Engineer: What is the target, and what are we starting from?

Analyst: The target is a DUF365 domain-containing protein from Methanosarcinales, possibly one domain of it. The binder is a nanobody. Both chains are numbered sequentially from their first residue. The structures and the outcomes discussed here are all computed, not measured: each change is judged from a predicted complex and how well its interface scores.

Target sequence: MTLSSPFAVIYPLPSHLASRILNGKKSVFVKYPTHETISPKLASCKKLLFYISSSNKEIAGEADIVSIKLMILSDGVSEYGNRLFLTGDELREYSGGRDNKKMMVFVLGEIAKYPEAKCLGRGITMVGEYMSKEEYDDLVGDLI
Starting binder sequence: EVQLVESGGGLVQAGGSLRLSCVASGITLSGNTLAWYRQPPGNERDWVATILNDEIVYADSVKGRFTVSRDNAKNTLYLQMNSLEPEDTATYYCWDYQNAIWGQGTLVTVSS

Folding the sequences together gives this model.
Amino acid sequence: MTLSSPFAVIYPLPSHLASRILNGKKSVFVKYPTHETISPKLASCKKLLFYISSSNKEIAGEADIVSIKLMILSDGVSEYGNRLFLTGDELREYSGGRDNKKMMVFVLGEIAKYPEAKCLGRGITMVGEYMSKEEYDDLVGDLI
Amino acid sequence: EVQLVESGGGLVQAGGSLRLSCVASGITLSGNTLAWYRQPPGNERDWVATILNDEIVYADSVKGRFTVSRDNAKNTLYLQMNSLEPEDTATYYCWDYQNAIWGQGTLVTVSS
């Protein structure tokens, strides 16, 4: 069986948080992994797609993944400051006592909000979902 | 004090093979997510492969030709490169995601 490497990862976000990134104001996304590791599948991804966790099961935009690093909360705040999509207070709330555990820090580039959101047609859990290049092209490509 | 050091690069004819090594000091590679990247002359650094424990994912351009392996006793990551093509010419780097460090790189030149 030939296995394709994933091309993109989809993560859910509330609309107001996704808009901070997609409007170009913020360029660093963070997420606590189940273990303090980065899976090889995630490391292979070129794109991060933003699923809006509200209704309609839609993807509102994308970004290139420039880098992924594992950092504790204080190091991430010190290095990225106001580029982070969450404020320091919001990060501490999100950490929920995990301040000294490493979070994944995604530095993003080529951030693009779609002119019309793309319907995925299914829900995405907080663990996210991988997408092949073929699926990505079908979703966001110029199909006739 | 904490270092990754790549070696094994050199000049090779198309169709040939090389094995690159990445030796760590000051850190332990076991259980870490590790990667090989390459930077072709005048281009950006490209991802080649990533390993965590027994899980390995390769870039499509090297799949079937390159093999990643690890020797925990020697604290060393390997890249076996077979069926080399001129397009594989690049400086090859190892990367440790947990410690956020790069090696210094080793140059591979594949002549036609």
């Amino acid at each position: 069986m030939t296995l394709s490497s994933p091309f993109a990862v989809i993560y859910p976000l509330p609309s107001h948080l996704a808009s901070r990134i997609l409007n170009g104001k913020k360029s660093v996304f963070v997420k606590y992994p189940t273990h303090e590791t980065i899976s090889p599948k995630l490391a292979s991804c070129k794109k991060l797609l933003f699923y809006i966790s509200s209704s309609n099961k839609e993807i509102a935009g994308e970004a290139d993944i420039v880098s992924i690093k594992l950092m504790i909360l204080s190091d991430g705040v010190s290095e990225y400051g106001n580029r982070l999509f969450l404020t320091g207070d919001e990060l501490r709330e999100y950490s929920g006592g995990r301040d000294n555990k490493k979070m994944m820090v995604f530095v993003l580039g080529e951030i693009a909000k779609y002119p019309e959101a793309k319907c995925l047609g299914r829900g995405i859990t907080m663990v996210g979902e991988y997408m092949s290049k073929e699926e990505y092209d079908d979703l966001v490509g110029d199909l006739i | 004090e904490v270092q990754l050091v790549e070696s094994g690069g050199g000049l090779v004819q198309a169709g040939g093979s090389l094995r690159l090594s990445c030796v760590a000091s000051g850190i332990t590679l076991s259980g870490n997510t590790l990667a090989w990247y390459r930077q072709p002359p005048g281009n950006e650094r490209d991802w080649v492969a990533t390993i965590l424990n027994d899980e390995i994912v390769y870039a499509d351009s090297v799949k079937g030709r390159f093999t990643v392996s690890r020797d925990n006793a020697k604290n060393t990551l390997y890249l076996q490169m077979n069926s080399l093509e001129p397009e594989d010419t690049a400086t090859y780097y190892c990367w440790d995601y947990q410690n956020a460090i790069w090696g210094q790189g080793t140059l591979v030149t594949v002549s036609s």

Engineer: How does the starting design sit?

Analyst: In the model, it covers a mostly greasy patch of the target around I38, P40 and A43, edged by lysines. From CDR1, the binder's T33 packs on I38 and its side chain hydrogen-bonds that residue's backbone. From CDR2, T50 packs on P40 and A43, L52 on T37 and P40, E55 on P40, and V57 on S5, P40 and K41. From CDR3, Y97 packs on I38 and A43. Q98 packs on L70, its side chain bonds to the backbone of E36, and its own backbone bonds to K102. Framework W47 rests on S44.

Engineer: The first round is E55I + Y97V. E55 lies against the target's P40, and Y97 against I38 and A43. Is it likely to hurt the interaction?

Analyst: Yes, it likely hurts it, by a large margin, so the parent sequence stays. The model finds no placement it can trust, which leaves no new contacts to read. One possible reason is that valine lacks the broad aromatic ring Y97 lays on I38 and A43, though the two changes can't be separated.

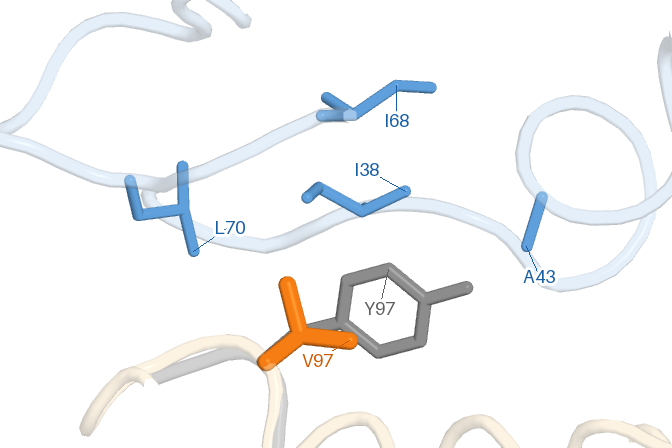
Y97V in orange, laid onto the earlier design's pose, with the old tyrosine in gray and the target's I38, A43, I68 and L70 in blue. Throughout, dashed lines are the polar contacts of just the one model drawn; a bond that most other predictions lack is treated as absent in the text.

Engineer: Next is Q98N alone. Q98 makes the side-chain bond to E36's backbone, the packing on L70 and the backbone bond to K102. Would you expect it to destabilise the complex?

Analyst: No, predicted stability stays about the same, and the parent sequence is kept. N98 repeats all three contacts. Probably that is because asparagine carries the same amide group as glutamine on a slightly shorter chain.

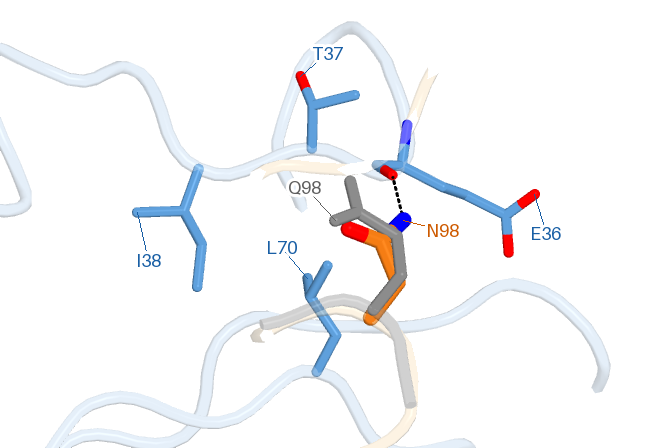
Q98N, with the target's E36, T37, I38 and L70.

Engineer: Assume V57Y + Y97F were introduced. V57 packs on the target's S5, P40 and K41; Y97 is on I38 and A43 as before. Is binding predicted to drop?

Analyst: Yes, it's predicted to drop a long way, and the parent sequence stands. Again the modelling yields no reliable pose. Phenylalanine keeps the ring and loses only the hydroxyl, so the bulk of tyrosine at 57 may be the larger problem, but this pair can't prove it.

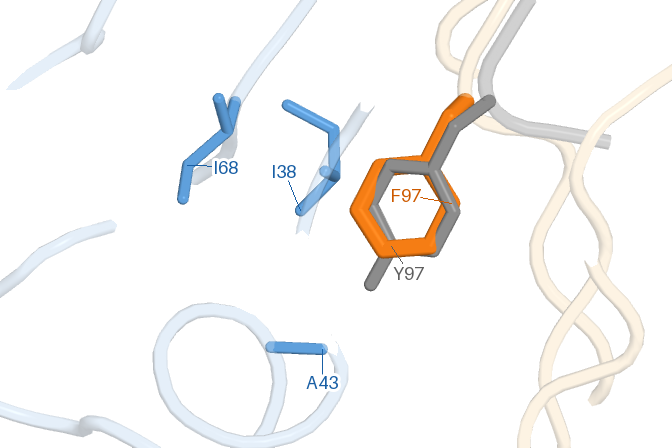
Y97F, with the target's I38, A43 and I68.

Engineer: A colleague expects I51V + Y97D to come out with poorer predicted binding than the parent sequence. I51 only grazes the target's P40, while Y97 packs on I38 and A43. Is that true?

Analyst: Your colleague is right, according to the prediction, and the gap is large. The parent sequence remains, and the variant's contacts can't be read with any confidence. I51V is a mild trim at a marginal contact, so the likelier culprit is aspartate, which would set a charge against greasy residues.

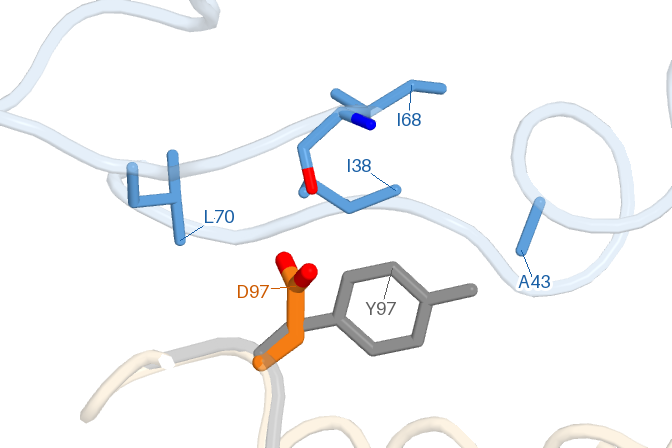
Y97D laid onto the earlier design's pose, with the target's I38, A43, I68 and L70.

Engineer: Now T33M + E55W. T33 packs on the target's I38 and bonds to its backbone; E55 packs on P40. Could this hurt the interaction?

Analyst: Yes, the prediction is for serious harm, so the parent sequence carries on. No dependable pose emerges. Methionine can't make threonine's side-chain hydrogen bond, and that may contribute, but tryptophan's share is unknown.

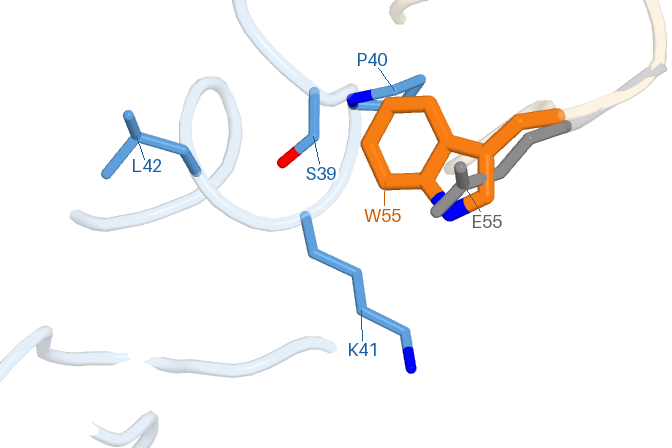
E55W laid onto the earlier design's pose, with the target's S39, P40, K41 and L42.

Engineer: Would you expect T33Y + Y97S to destabilise the complex? It alters the T33 contact with I38 and the Y97 contact with I38 and A43 together.

Analyst: Yes, the complex is likely destabilised, and heavily. The parent sequence is unchanged, and the variant's binding mode is left unresolved. A plausible reading is that size is now wrong at both places: a bulky ring replaces small T33, and a tiny serine replaces the broad Y97.

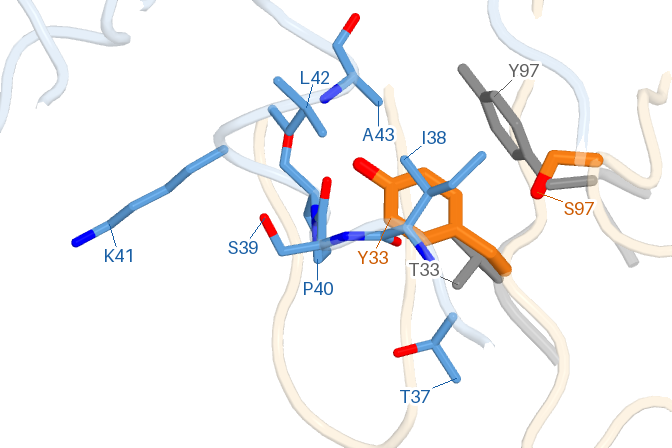
T33Y and Y97S laid onto the earlier design's pose, with the target's T37, I38, S39, P40, K41, L42 and A43.

Engineer: Assume G31S + T33D. G31 just brushes the target's T37, and T33 holds I38. Does predicted binding fall?

Analyst: Yes, it's predicted to fall sharply, and we keep the parent sequence. The model can't place the variant securely. Aspartate is close to threonine in size but charged, which probably suits the greasy side chain of I38 badly. G31S may also matter.

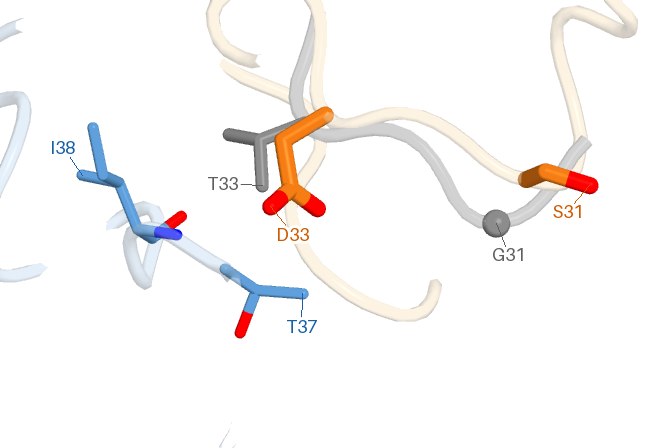
G31S and T33D laid onto the earlier design's pose, with the target's T37 and I38.

Engineer: The same colleague expects G31E + T33F to fall below the parent sequence in predicted binding. The old contacts are the same: G31 near T37, T33 on I38. Do you agree?

Analyst: Yes, the predictions side with your colleague, again by a wide margin. The parent sequence holds, with no trustworthy pose for the variant. Phenylalanine is greasy enough for I38 but much larger than threonine and unable to hydrogen-bond through its side chain. The new glutamate leaves the cause open.

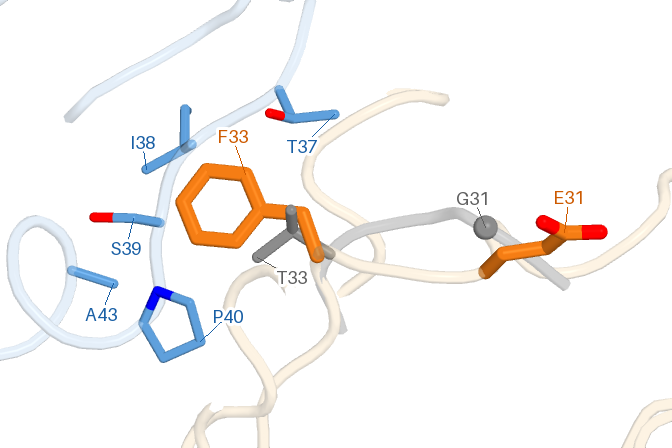
G31E and T33F laid onto the earlier design's pose, with the target's T37, I38, S39, P40 and A43.

Engineer: Q98N returns, this time as L52Q + Q98N. L52 packs on the target's T37 and P40; Q98 contacts E36, L70 and K102. Is this likely to hurt?

Analyst: Yes, it likely hurts a great deal, and the parent sequence stays. The pose is too uncertain to interpret. Since Q98N alone was about neutral in this same parent, L52Q looks responsible, at least in this combination. Swapping a greasy side chain for a polar one against P40 is a likely reason.

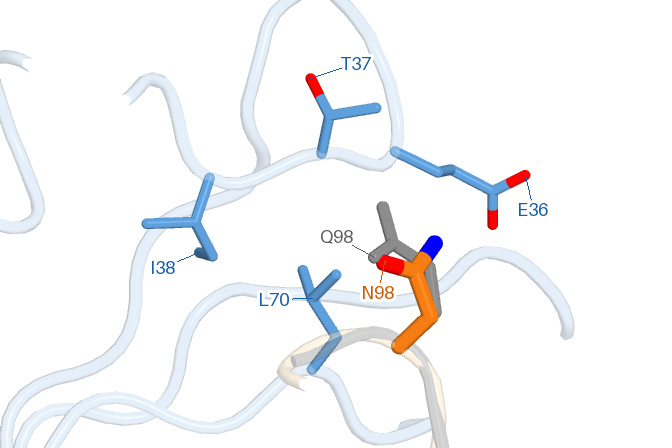
Q98N, with the target's E36, T37, I38 and L70.

Engineer: Would T33P + Y58K destabilise the complex? T33 has its packing and hydrogen bond at I38, and Y58 merely skims the target's S5.

Analyst: Yes, strong destabilisation is predicted, so the parent sequence is retained. No contacts can be assigned with confidence. Proline has no side-chain group for the hydrogen bond to I38's backbone, which may be part of it, but Y58K is not excluded.

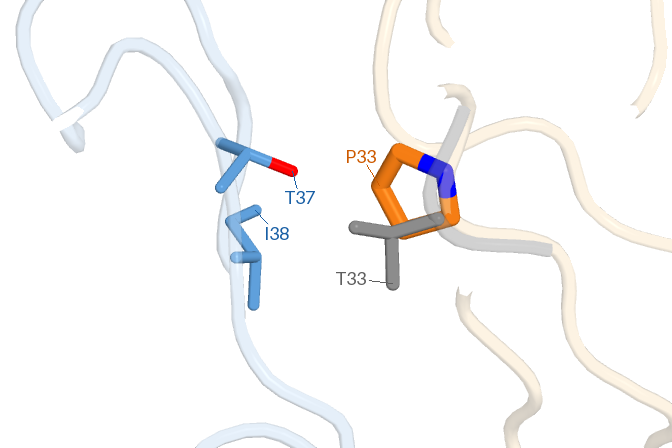
T33P, with the target's T37 and I38.

Engineer: Suppose T50V + W95Y. T50 packs on the target's P40 and A43, and W95 touches I68 only lightly. Is binding predicted to drop?

Analyst: No, it's predicted to rise, a plain improvement, and both changes are carried into a new parent sequence. V50 still packs on P40 and A43, while Y95 makes no steady contact. Q98 now packs on T37 instead of L70. Valine is greasier than threonine at much the same size, which probably suits P40 and A43, but the pair shares the credit.

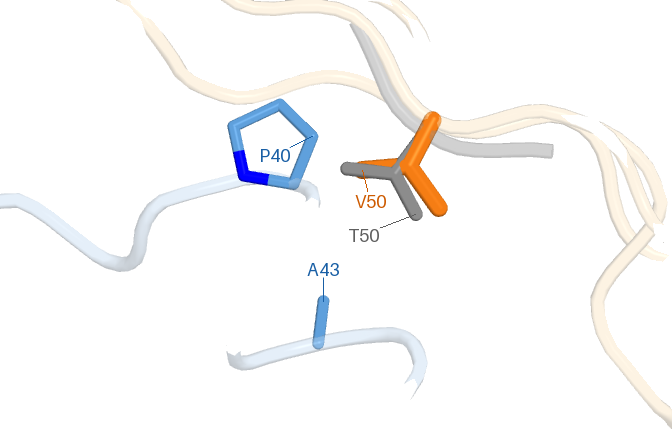
T50V, with the target's P40 and A43.

Engineer: My colleague doubts T33E + E55L too, expecting weaker predicted binding than the new parent sequence shows. T33 still holds I38, and E55 still packs on P40. Is that view sound?

Analyst: Yes, it is: much weaker binding is predicted, and the parent sequence is not replaced. The variant gives no convincing pose. Glutamate brings both charge and length to the spot facing I38, a likely handicap, though E55L may add to it.

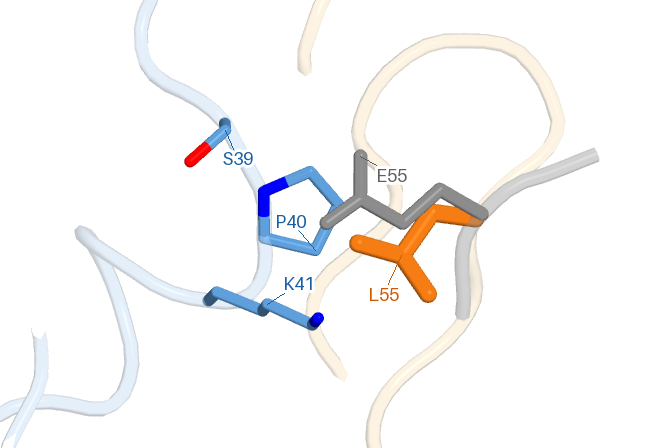
E55L laid onto the earlier design's pose, with the target's S39, P40 and K41.

Engineer: What about V57A + Q98N? V57 now packs on the target's P40, K41 and S44. Q98 packs on T37, with its side chain bonded to E36's backbone and its own backbone to K102. Is harm likely?

Analyst: Yes, some harm is likely, a plain loss rather than a collapse, and the parent sequence stays. A57 reaches only P40. N98 packs on L70 and keeps the backbone bond to K102, but loses the one to E36. Alanine's smaller side chain probably covers less of the target.

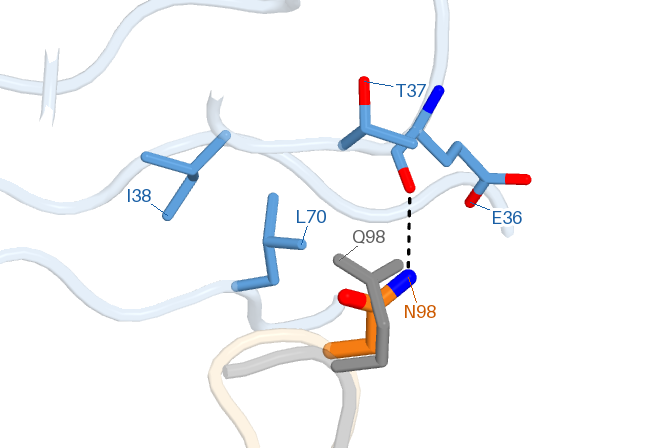
Q98N, with the target's E36, T37, I38 and L70.

Engineer: Would L52V + E55R destabilise the complex? Both old residues pack on the target's P40.

Analyst: Yes, severely, by the prediction, and the parent sequence survives. The new arrangement can't be modelled with confidence. Arginine would bring positive charge to an area that includes the target's K41, a possible cause, but L52V came with it.

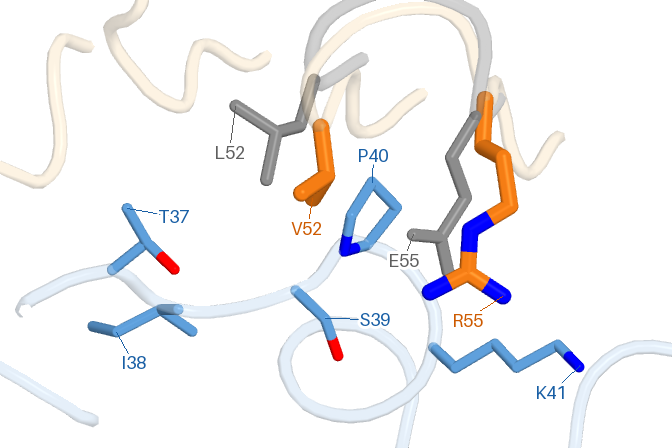
L52V and E55R laid onto the earlier design's pose, with the target's T37, I38, S39, P40 and K41.

Engineer: Take Q98N by itself in the current parent sequence, where Q98 has its contacts with T37, E36 and K102. Is binding predicted to drop?

Analyst: No, it's predicted to rise, plainly, and N98 joins the parent sequence. N98 packs on L70 and keeps the backbone bond to K102, though the side-chain bond to E36 goes. Elsewhere, E55 gains packing on L3, and I56 gains backbone bonds with M1 and L3. Those gains may outweigh the loss; why they appear, the contacts don't explain. Set beside V57A + Q98N, this result also points to V57A as the harmful half of that pair.

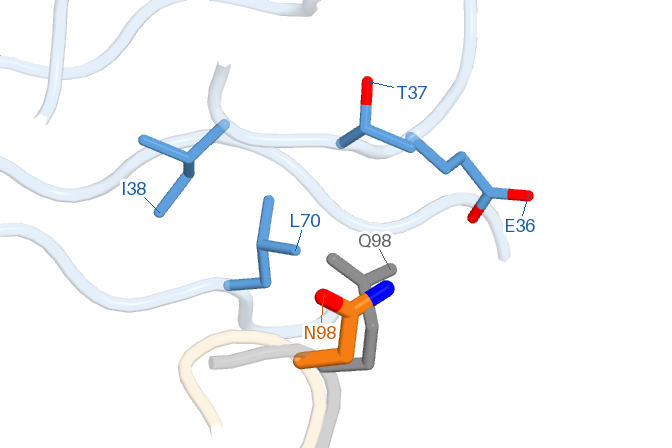
Q98N, with the target's E36, T37, I38 and L70.

Engineer: And Y58I + A100G: is its predicted binding poorer than the parent sequence's, as my colleague believes? Y58 packs on the target's T2, and A100 has no steady contact.

Analyst: No, the prediction is for stronger binding, a plain gain, and both changes are kept. I58 now only grazes T2, and G100 lightly meets K69. New hydrogen bonds appear from W47's side chain to S44's backbone, from Y95's side chain to I68's backbone, and between the backbones of Y97 and L70. Glycine's minimal size may let CDR3 settle closer, but the changes arrived together.

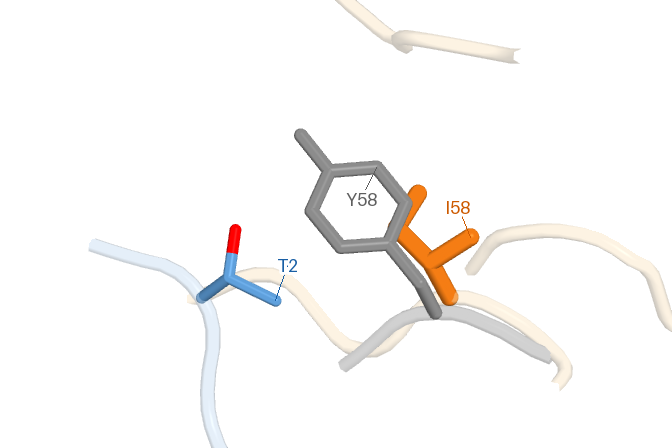
Y58I, with the target's T2.

Engineer: Then G100E, on its own. G100 has just that light touch on K69. Is it likely to hurt the interaction?

Analyst: Yes, it likely hurts it badly, so the parent sequence keeps G100. E100 does pack on K69, but V57 loses L3, and the bonds from Y95 to I68 and between Y97 and L70 disappear. The larger side chain probably disturbs its neighbours, costing more than the lysine contact returns.

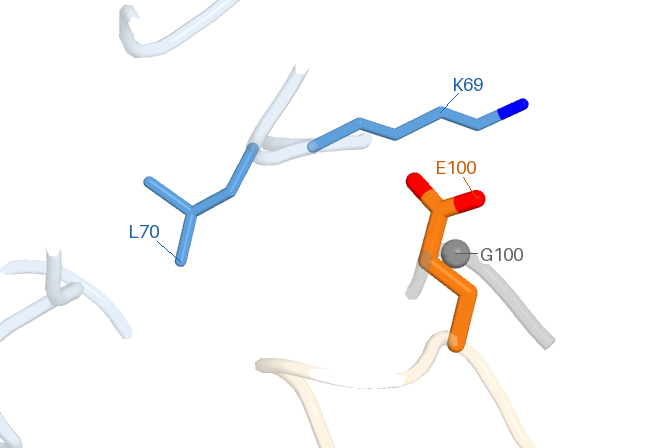
G100E, with the target's K69 and L70.

Engineer: So which sequence comes out best overall?

Analyst: The one carrying T50V, Y58I, W95Y, Q98N and A100G, predicted to be far better than the start, with a confidently modelled interface.

Best binder sequence: EVQLVESGGGLVQAGGSLRLSCVASGITLSGNTLAWYRQPPGNERDWVAVILNDEIVIADSVKGRFTVSRDNAKNTLYLQMNSLEPEDTATYYCYDYNNGIWGQGTLVTVSS

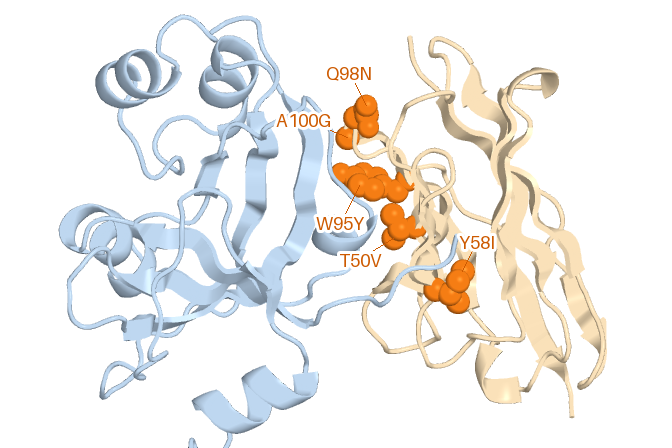
The whole final complex, target in pale blue and binder in pale orange, with the side chains that differ from the start as orange spheres.

Engineer: What does this target want from a binder?

Analyst: The predictions favor a compact, mostly greasy surface over I38, P40 and A43. At 33, they favor keeping threonine, small and able to hydrogen-bond: large, charged and proline replacements all fell far behind, though always alongside another change. At 50, valine fits, and at 52, leucine; glutamine there looks costly. At 57, valine's middling size seems best, with alanine too small and tyrosine suspect.

Position 55 favors the original glutamate, which packs on L3 and P40; isoleucine, leucine, tryptophan and arginine all appeared in failed pairs. In CDR3, keep Y97 over I38, A43 and I68, since no replacement succeeded, though none was tried alone. Tyrosine at 95 can bond to I68's backbone, and asparagine at 98 suits L70 and K102, with a benefit that depends on the surrounding sequence. At 100, stay small: glutamate, tested alone, was predicted to be very costly, even beside a lysine.